Nanobody mutations against a Pyrococcus furiosus glycosyltransferase-like protein

The target is the glycosyltransferase subfamily 4-like N-terminal domain-containing protein from Pyrococcus furiosus: MDLAILSSYGLNSDGGGVKVYTQNLVKALQKRGIRLFLLIRKGEPTEVEEKLSKNQVFYVIKATRRLNKLKPKFVLSQGGWFTVIPTMIYKMLHPKAKIIHLYHTHCDPPKSVKQKIARNPSSHHL

The starting nanobody, numbered sequentially along its chain, is: QVQLQESGGGLVQAGGSLRLSCAASGNTSSRDAYGWYRQAPGKEREFVAAILGDGYARYADSVKGRFTISRDNAKNTVYLQMNSLKPEDTAVYYCASGAGEYWGQGTQVTVSS

Backbone model:
């Protein structure tokens, strides 16, 4: 497993701009041979998507367990605290994993250099 | 770039068993995920089961305990063992990969009372 994506929405949900971004990212990565899996809160399951729970607390518990089974090289957290917490727990247990935090508020990335401070584990605005 | 061909469908009485096969060819990998879906007449296509490259399997609640998904990487083939079949399992069954990019043509499963 190369990449796990933690998100509220999957590829076929009504996530608006997050849906379109996620669809385009997944298509591009799959064309490059990247093996990925989505752990979602809402939407229908597919062969690359598992719905864990609509409840954010249960999502944290299930996503933490699922990440430890999948053992991805990269984790992309896409959403609020319920995607960040499992990602950080996984990073503590698997220090070689690479972590990306994606924060969708407006399509503008922040000008802040917070990335220097949050290098490992990485936490940054996009 | 990936072709999927389902087989093993047919007519079976309720309580019976069938084994579906999905042969994958083209640009495939042992790390690819595969899924089974079904569509009954007048209904939307629904998720049945999926298997990851590492062998982790997932099932719809309606089929848990009755259906088993498996894979043979040497043959590039995915299987769906369907036991304790019910009339409501009657549908066209589809194999899929590539996050919905590749689909087979489907195989009919009919479960009679």
């Amino acid at each position: 497993m190369d990449l796990a994506i933690l998100s509220s929405y999957g590829l076929n949900s009504d996530g608006g701009g997050v849906k379109v971004y996620t669809q385009n990212l997944v298509k591009a990565l799959q064309k490059r041979g990247i093996r990925l899996f989505l752990l979602i809160r809402k939407g229908e399951p597919t062969e690359v998507e598992e719905k864990l729970s609509k409840n954010q607390v249960f999502y944290v518990i299930k996503a933490t367990r699922r990440l430890n089974k999948l053992k991805p090289k990269f984790v992309l957290s896409q959403g609020g605290w319920f995607t960040v917490i499992p990602t950080m727990i996984y990073k503590m247990l698997h220090p070689k994993a690479k972590i990306i935090h994606l924060y969708h508020t407006h399509c503008d990335p922040p000008k802040s250099v917070k990335q220097k401070i949050a290098r490992n584990p990485s936490s940054h605005h996009l | 770039q990936v072709q999927l061909q389902e087989s093993g469908g047919g007519l079976v009485q309720a309580g019976g068993s069938l084994r579906l096969s999905c042969a994958a060819s083209g640009n495939t990998s042992s790390r690819d995920a595969y899924g089974w879906y079904r569509q009954a007449p007048g209904k939307e296509r629904e998720f049945v089961a999926a298997i990851l490259g590492d062998g982790y399997a997932r099932y719809a609640d309606s089929v848990k305990g009755r259906f088993t998904i498996s894979r043979d990487n040497a043959k590039n083939t995915v299987y769906l063992q369907m036991n304790s079949l019910k009339p409501e399992d009657t549908a066209v069954y589809y194999c899929a990969s590539g996050a919905g990019e590749y689909w087979g043509q489907g195989t009919q499963v009919t479960v009679s009372s």

All structures and outcomes here are computed predictions rather than laboratory measurements.

The first variant, p.Tyr56Pro in CDR2, is predicted to diminish binding. The parent's tyrosine rests against target Arg66 and Lys69, whereas the variant has no reliable pose. Losing the aromatic ring or constraining the backbone could each be responsible.

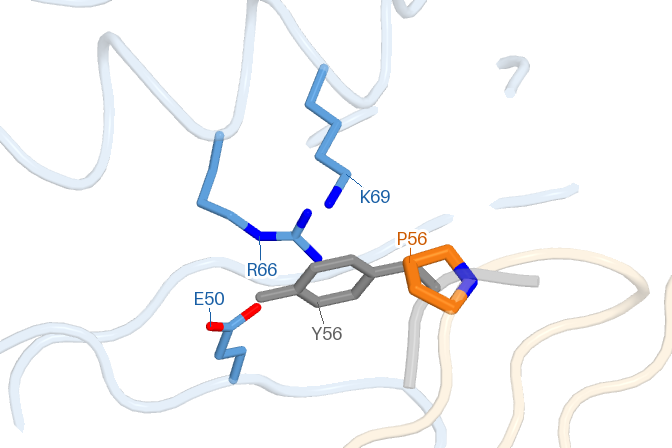
Mutation p.Tyr56Pro, with the old side chain in gray, the new in orange, and target Glu50, Arg66 and Lys69 in blue. These views use one predicted model apiece and draw its polar contacts as dashes; only those that persist from model to model count as bonds in the text.

For p.Leu52Gly, also in CDR2, the predicted effect is negative. Leucine lies against target Phe37, and glycine has no side chain to supply that hydrophobic contact. The nanobody's placement becomes uncertain.

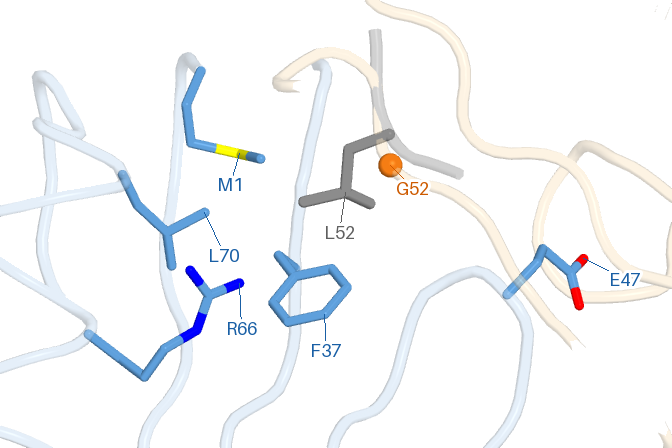
Mutation p.Leu52Gly with target Met1, Phe37 and Leu70.

In CDR1, p.Ala33Lys brings a large predicted loss. Alanine sits against target Glu47, and although lysine offers a complementary charge, no convincing complex forms. There is probably too little room for it.

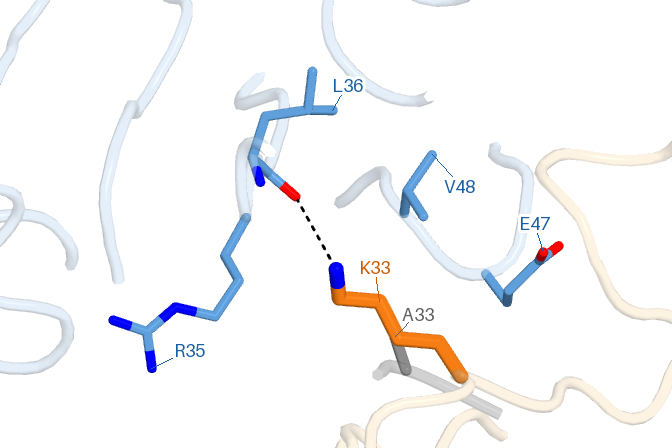
Mutation p.Ala33Lys with target Arg35, Glu47 and Val48.

The combination p.Arg31Ser/p.Gly98Arg/p.Gly100Arg is predicted to boost binding and becomes the parent. In CDR1, residue 31 gives up its salt bridge to target Asp2 but still touches Arg35. In CDR3, Arg98 leans on target Gln30, which glycine only grazes, while Arg100 keeps the backbone hydrogen bond to Glu47, gains one to Asn12 and contacts Thr46. Elsewhere, binder Asp32 loses its salt bridge to target Arg35, and binder Tyr56 its contact with Arg66. The longer CDR3 side chains may outweigh these losses, but no single mutation can be credited.

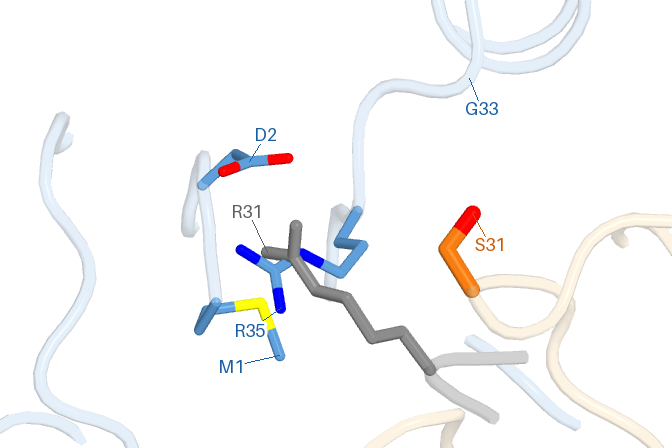
Mutation p.Arg31Ser with target Asp2, Gly33 and Arg35.

In CDR3, p.Glu101Arg gives a predicted gain and is carried forward. Glutamate hardly reaches target Lys27, while arginine lies against it and hydrogen-bonds to Gln30. Binder Arg98 also gains a backbone hydrogen bond to target Glu47. Reach and hydrogen bonding seem to matter more here than the positive charge of the nearby lysine.

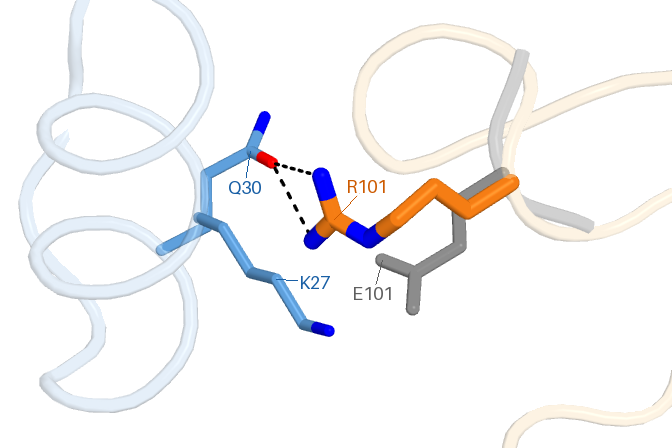
Mutation p.Glu101Arg with target Lys27 and Gln30.

The CDR1 mutation p.Tyr34Arg is predicted to be advantageous and joins the parent. Both residues merely brush target Glu47, and binder Ser31 loses a hydrogen bond to the backbone of target Gly33. The contacts do not explain the gain.

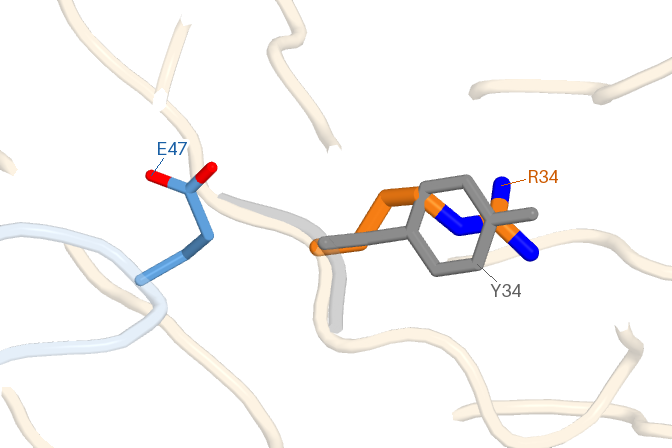
Mutation p.Tyr34Arg with target Glu47.

With p.Tyr56Asp, the predicted effect is strongly negative. In the current parent, Tyr56 contacts target Phe37, Arg66, Lys69 and Leu70 and hydrogen-bonds to Glu50 and Arg66. The variant cannot be placed reliably. Aspartate might seem suited to the basic residues, but it probably cannot replace the ring's broad packing and may repel Glu50.

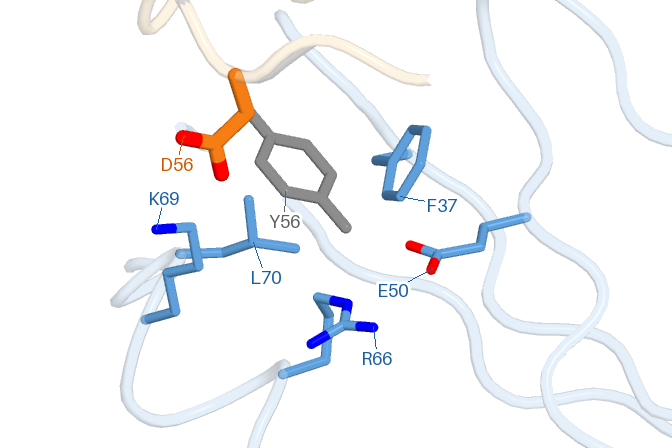
Mutation p.Tyr56Asp, overlaid on the parent's pose, with target Phe37, Glu50, Arg66 and Lys69.

In CDR2, p.Gly53Tyr is predicted to diminish binding. Glycine makes no consistent contact, while tyrosine meets target Met1 and Arg35 and hydrogen-bonds to the Met1 backbone. Binder Ser31 gains hydrogen bonds to target Gly33 and Arg35, but binder Tyr56 stops packing against Arg66. Disturbing Tyr56 may cost more than the new contacts return.

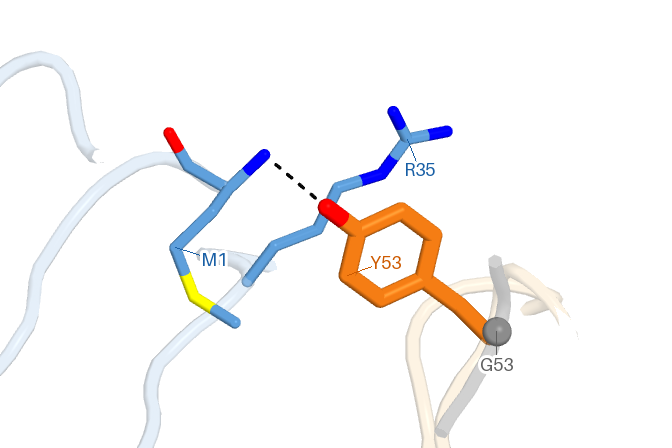
Mutation p.Gly53Tyr with target Met1 and Arg35.

The mutation p.Leu52Ile yields a predicted loss. Isoleucine retains the contact with target Phe37 and adds Met1, so the contacts offer no clear cause. Branching closer to the backbone may fit less comfortably.

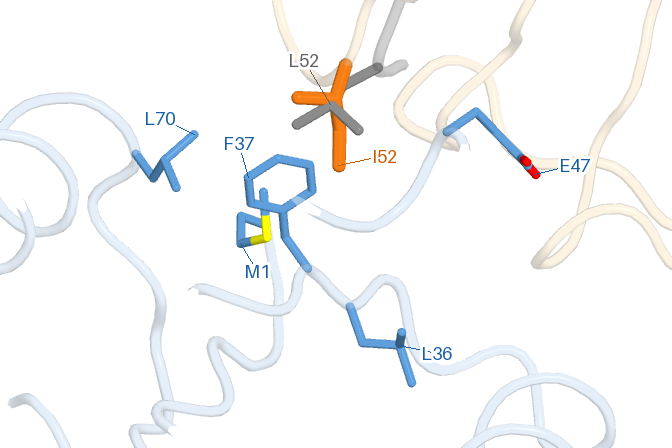
Mutation p.Leu52Ile with target Met1, Phe37 and Leu70.

At the same position, p.Leu52Tyr is predicted to be highly damaging. Tyrosine still meets target Phe37, so merely touching that ring is not enough. Together with the glycine and isoleucine results, this suggests a preference for leucine's particular size and shape.

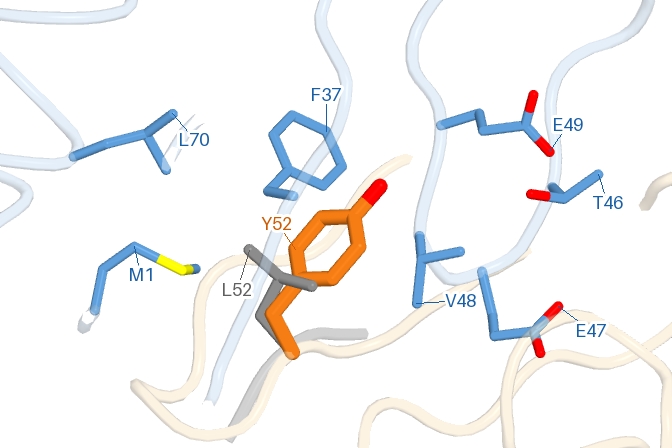
Mutation p.Leu52Tyr with target Phe37, Glu47 and Leu70.

In CDR1, p.Ala33Leu is predicted to diminish binding sharply. Alanine's fit against target Glu47 gives way to an uncertain pose. Since hydrophobic leucine and charged lysine both fare badly, bulk is the likely problem.

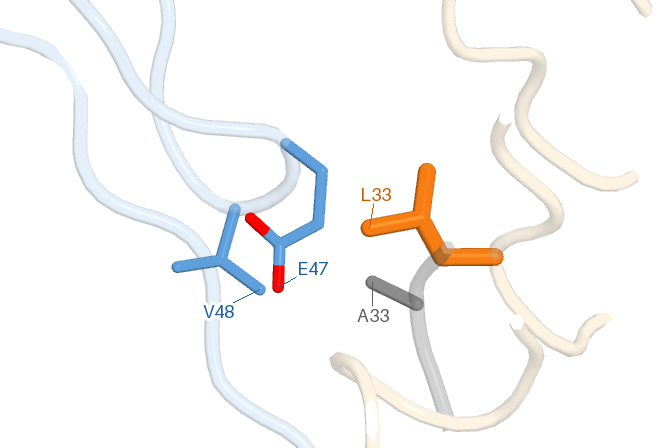
Mutation p.Ala33Leu with target Glu47 and Val48.

For p.Ser31Phe/p.Tyr56Asn/p.Arg98Ile, the predicted loss is large. The parent's Ser31 only grazes target Arg35, but Tyr56 spans the patch around Phe37 and Arg66, and Arg98 engages Gln30 and Glu47. No dependable pose emerges. Removing Tyr56 is a plausible cause given the single mutations there, though the other changes may contribute.

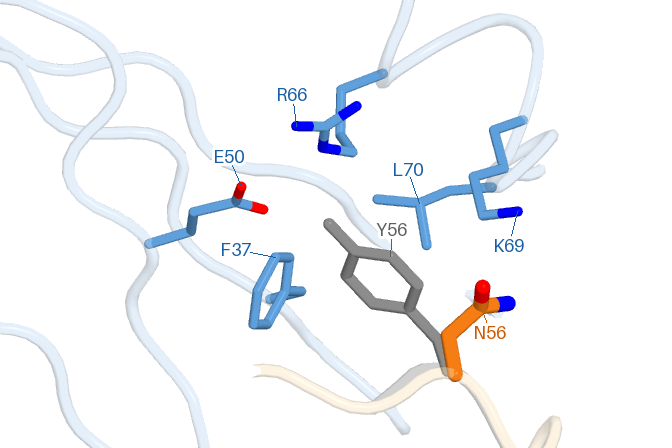
Mutation p.Tyr56Asn, overlaid on the parent's pose, with target Phe37, Glu50 and Arg66.

The variant p.Ser31Arg/p.Leu52Asn/p.Arg98Gly has a strongly negative predicted effect. Arg31 brings positive charge close to target Arg35, and polar Asn52 trades packing against Phe37 for glancing contact with Met1 and Leu70. Gly98 keeps the backbone bond to target Glu47 but loses Gln30. Binder Arg101 also leaves target Lys27, while binder Tyr56 gains packing against Glu50. Repulsion and lost packing may both contribute.

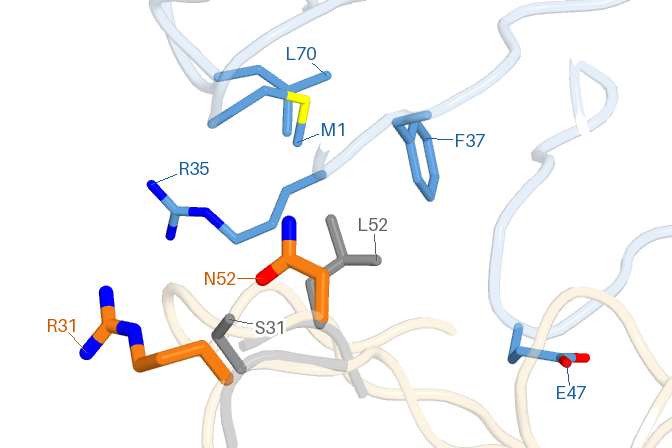
Mutations p.Ser31Arg/p.Leu52Asn with target Met1, Arg35, Phe37 and Leu70.

In CDR3, p.Ala99Asn is predicted to be severely damaging. Asparagine reaches target Leu11 but loses alanine's backbone hydrogen bond to Glu47. Binder Ser97 picks up such a bond, yet framework Tyr37 loses its bond to the Glu47 backbone, and binder Arg98 lets go of both Gln30 and Glu47. The larger side chain appears to shift the loop and unsettle its neighbors.

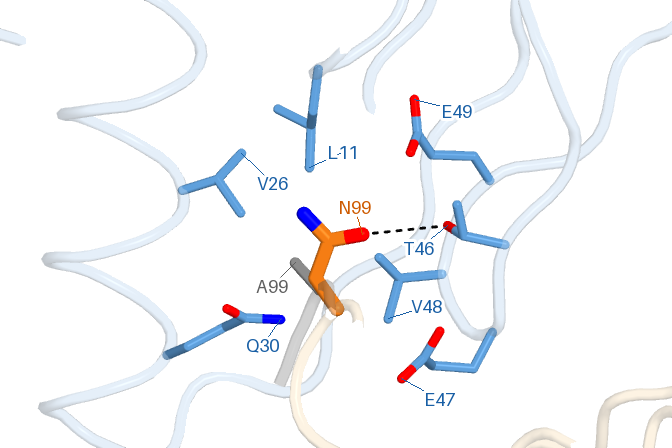
Mutation p.Ala99Asn with target Leu11, Gln30 and Glu47.

Combining p.Leu52Ile/p.Tyr56Ser/p.Ala99Asn produces a large predicted loss. In the parent these positions hold target Phe37, the Arg66 helix and Glu47, while the variant has no trustworthy pose. The mutations at 52 and 99 are each unfavorable alone, so serine's share is unknown.

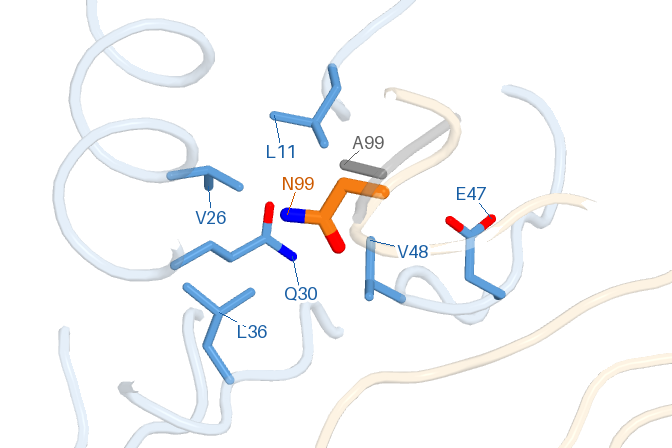
Mutation p.Ala99Asn, overlaid on the parent's pose, with target Leu11, Glu47 and Val48.

The variant p.Arg34Lys/p.Ala99Asn/p.Arg101Asn is predicted to diminish binding greatly. Lys34, like arginine, scarcely touches target Glu47, and the shorter Asn101 loses Lys27 and Gln30. Asn99 exchanges its Glu47 bond for contact with target Leu11 and Val48. Binder Tyr37 gains packing against Glu47, but otherwise it, Ser97 and Arg98 change as with p.Ala99Asn alone, suggesting that the same disturbance recurs.

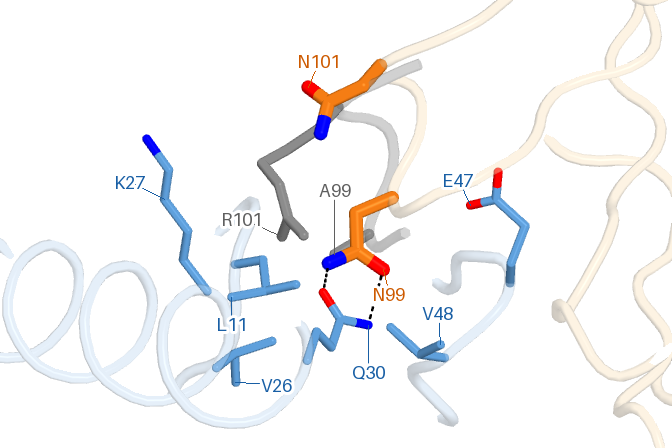
Mutations p.Ala99Asn/p.Arg101Asn with target Leu11, Lys27, Gln30 and Glu47.

In CDR2, p.Arg58Tyr carries a large predicted loss. Arginine rests on target Phe37 and Glu50 and hydrogen-bonds to the backbone of Thr46, Glu47 and Glu49. Tyrosine preserves much of this and adds packing, but misses the Glu47 bond. Binder Tyr56 shifts from target Phe37 and Leu70 toward Glu50, and binder Arg98 loses Gln30. A flexible, positively charged hydrogen-bond donor probably suits this acidic stretch better than a rigid ring.

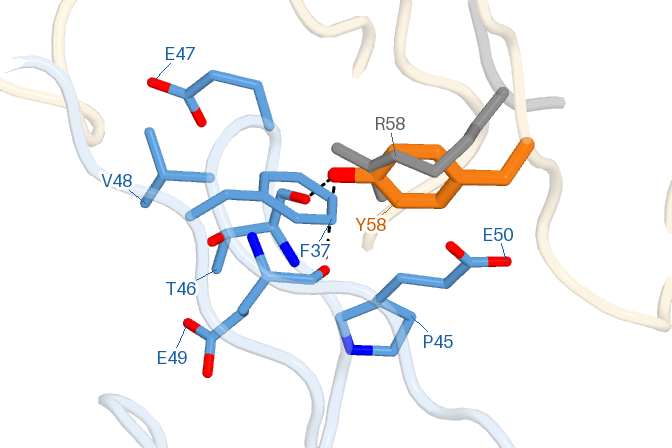
Mutation p.Arg58Tyr with target Phe37, Thr46, Glu47, Glu49 and Glu50.

For p.Gly35Asn/p.Tyr56Ala/p.Arg101Asp, the predicted effect is strongly negative. The variant adds bulk in CDR1 where Gly35 skims target Glu47, removes the Tyr56 ring, and puts a short acid where Arg101 reaches target Lys27 and Gln30. Its pose is unresolved, and the mutations' effects cannot be separated.

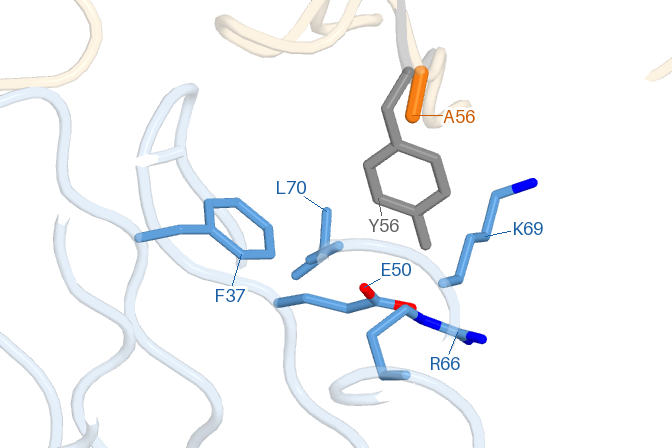
Mutation p.Tyr56Ala, overlaid on the parent's pose, with target Phe37, Arg66 and Leu70.

The best design overall carries p.Arg31Ser/p.Tyr34Arg/p.Gly98Arg/p.Gly100Arg/p.Glu101Arg, with a confidently modelled interface and a large predicted gain over the start. Its sequence is: QVQLQESGGGLVQAGGSLRLSCAASGNTSSSDARGWYRQAPGKEREFVAAILGDGYARYADSVKGRFTISRDNAKNTVYLQMNSLKPEDTAVYYCASRARRYWGQGTQVTVSS

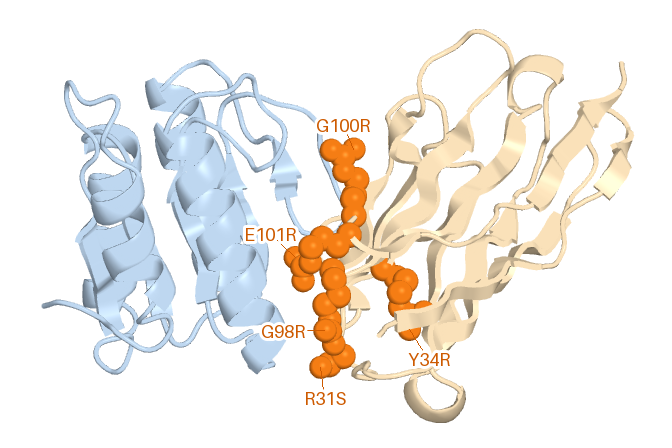
The whole final complex, with the target in pale blue, the binder in pale orange and side chains that differ from the start as orange spheres.

The predictions favor a binder that surrounds target Glu47 with small side chains and hydrogen bonds. Binder Ala33 and Ala50 sit against it, while Tyr37 and the backbone of residues 98 to 100 bond to it. Binder Phe47 covers the adjoining target Pro45 and Thr46, and Arg58 grips the backbone of the same stretch. Of these, Tyr37, Phe47 and Ala50 are never varied, so their importance rests on modelled contacts alone.

Around target Phe37, the preferred binder residues are leucine at 52 and tyrosine at 56, which also reaches the target helix bearing Arg66, Lys69 and Leu70. In CDR3, long side chains are favored: arginine at 101 toward target Lys27 and Gln30, and, on evidence from combined mutations only, arginines at 98 and 100 toward Gln30 and Asn12. Binder Arg34 is also favored, for no evident reason.

The predictions argue against enlarging binder Ala33 or Ala99, putting tyrosine at 53, or replacing Leu52, Tyr56 or Arg58 with the residues tried, even where the replacement adds new contacts.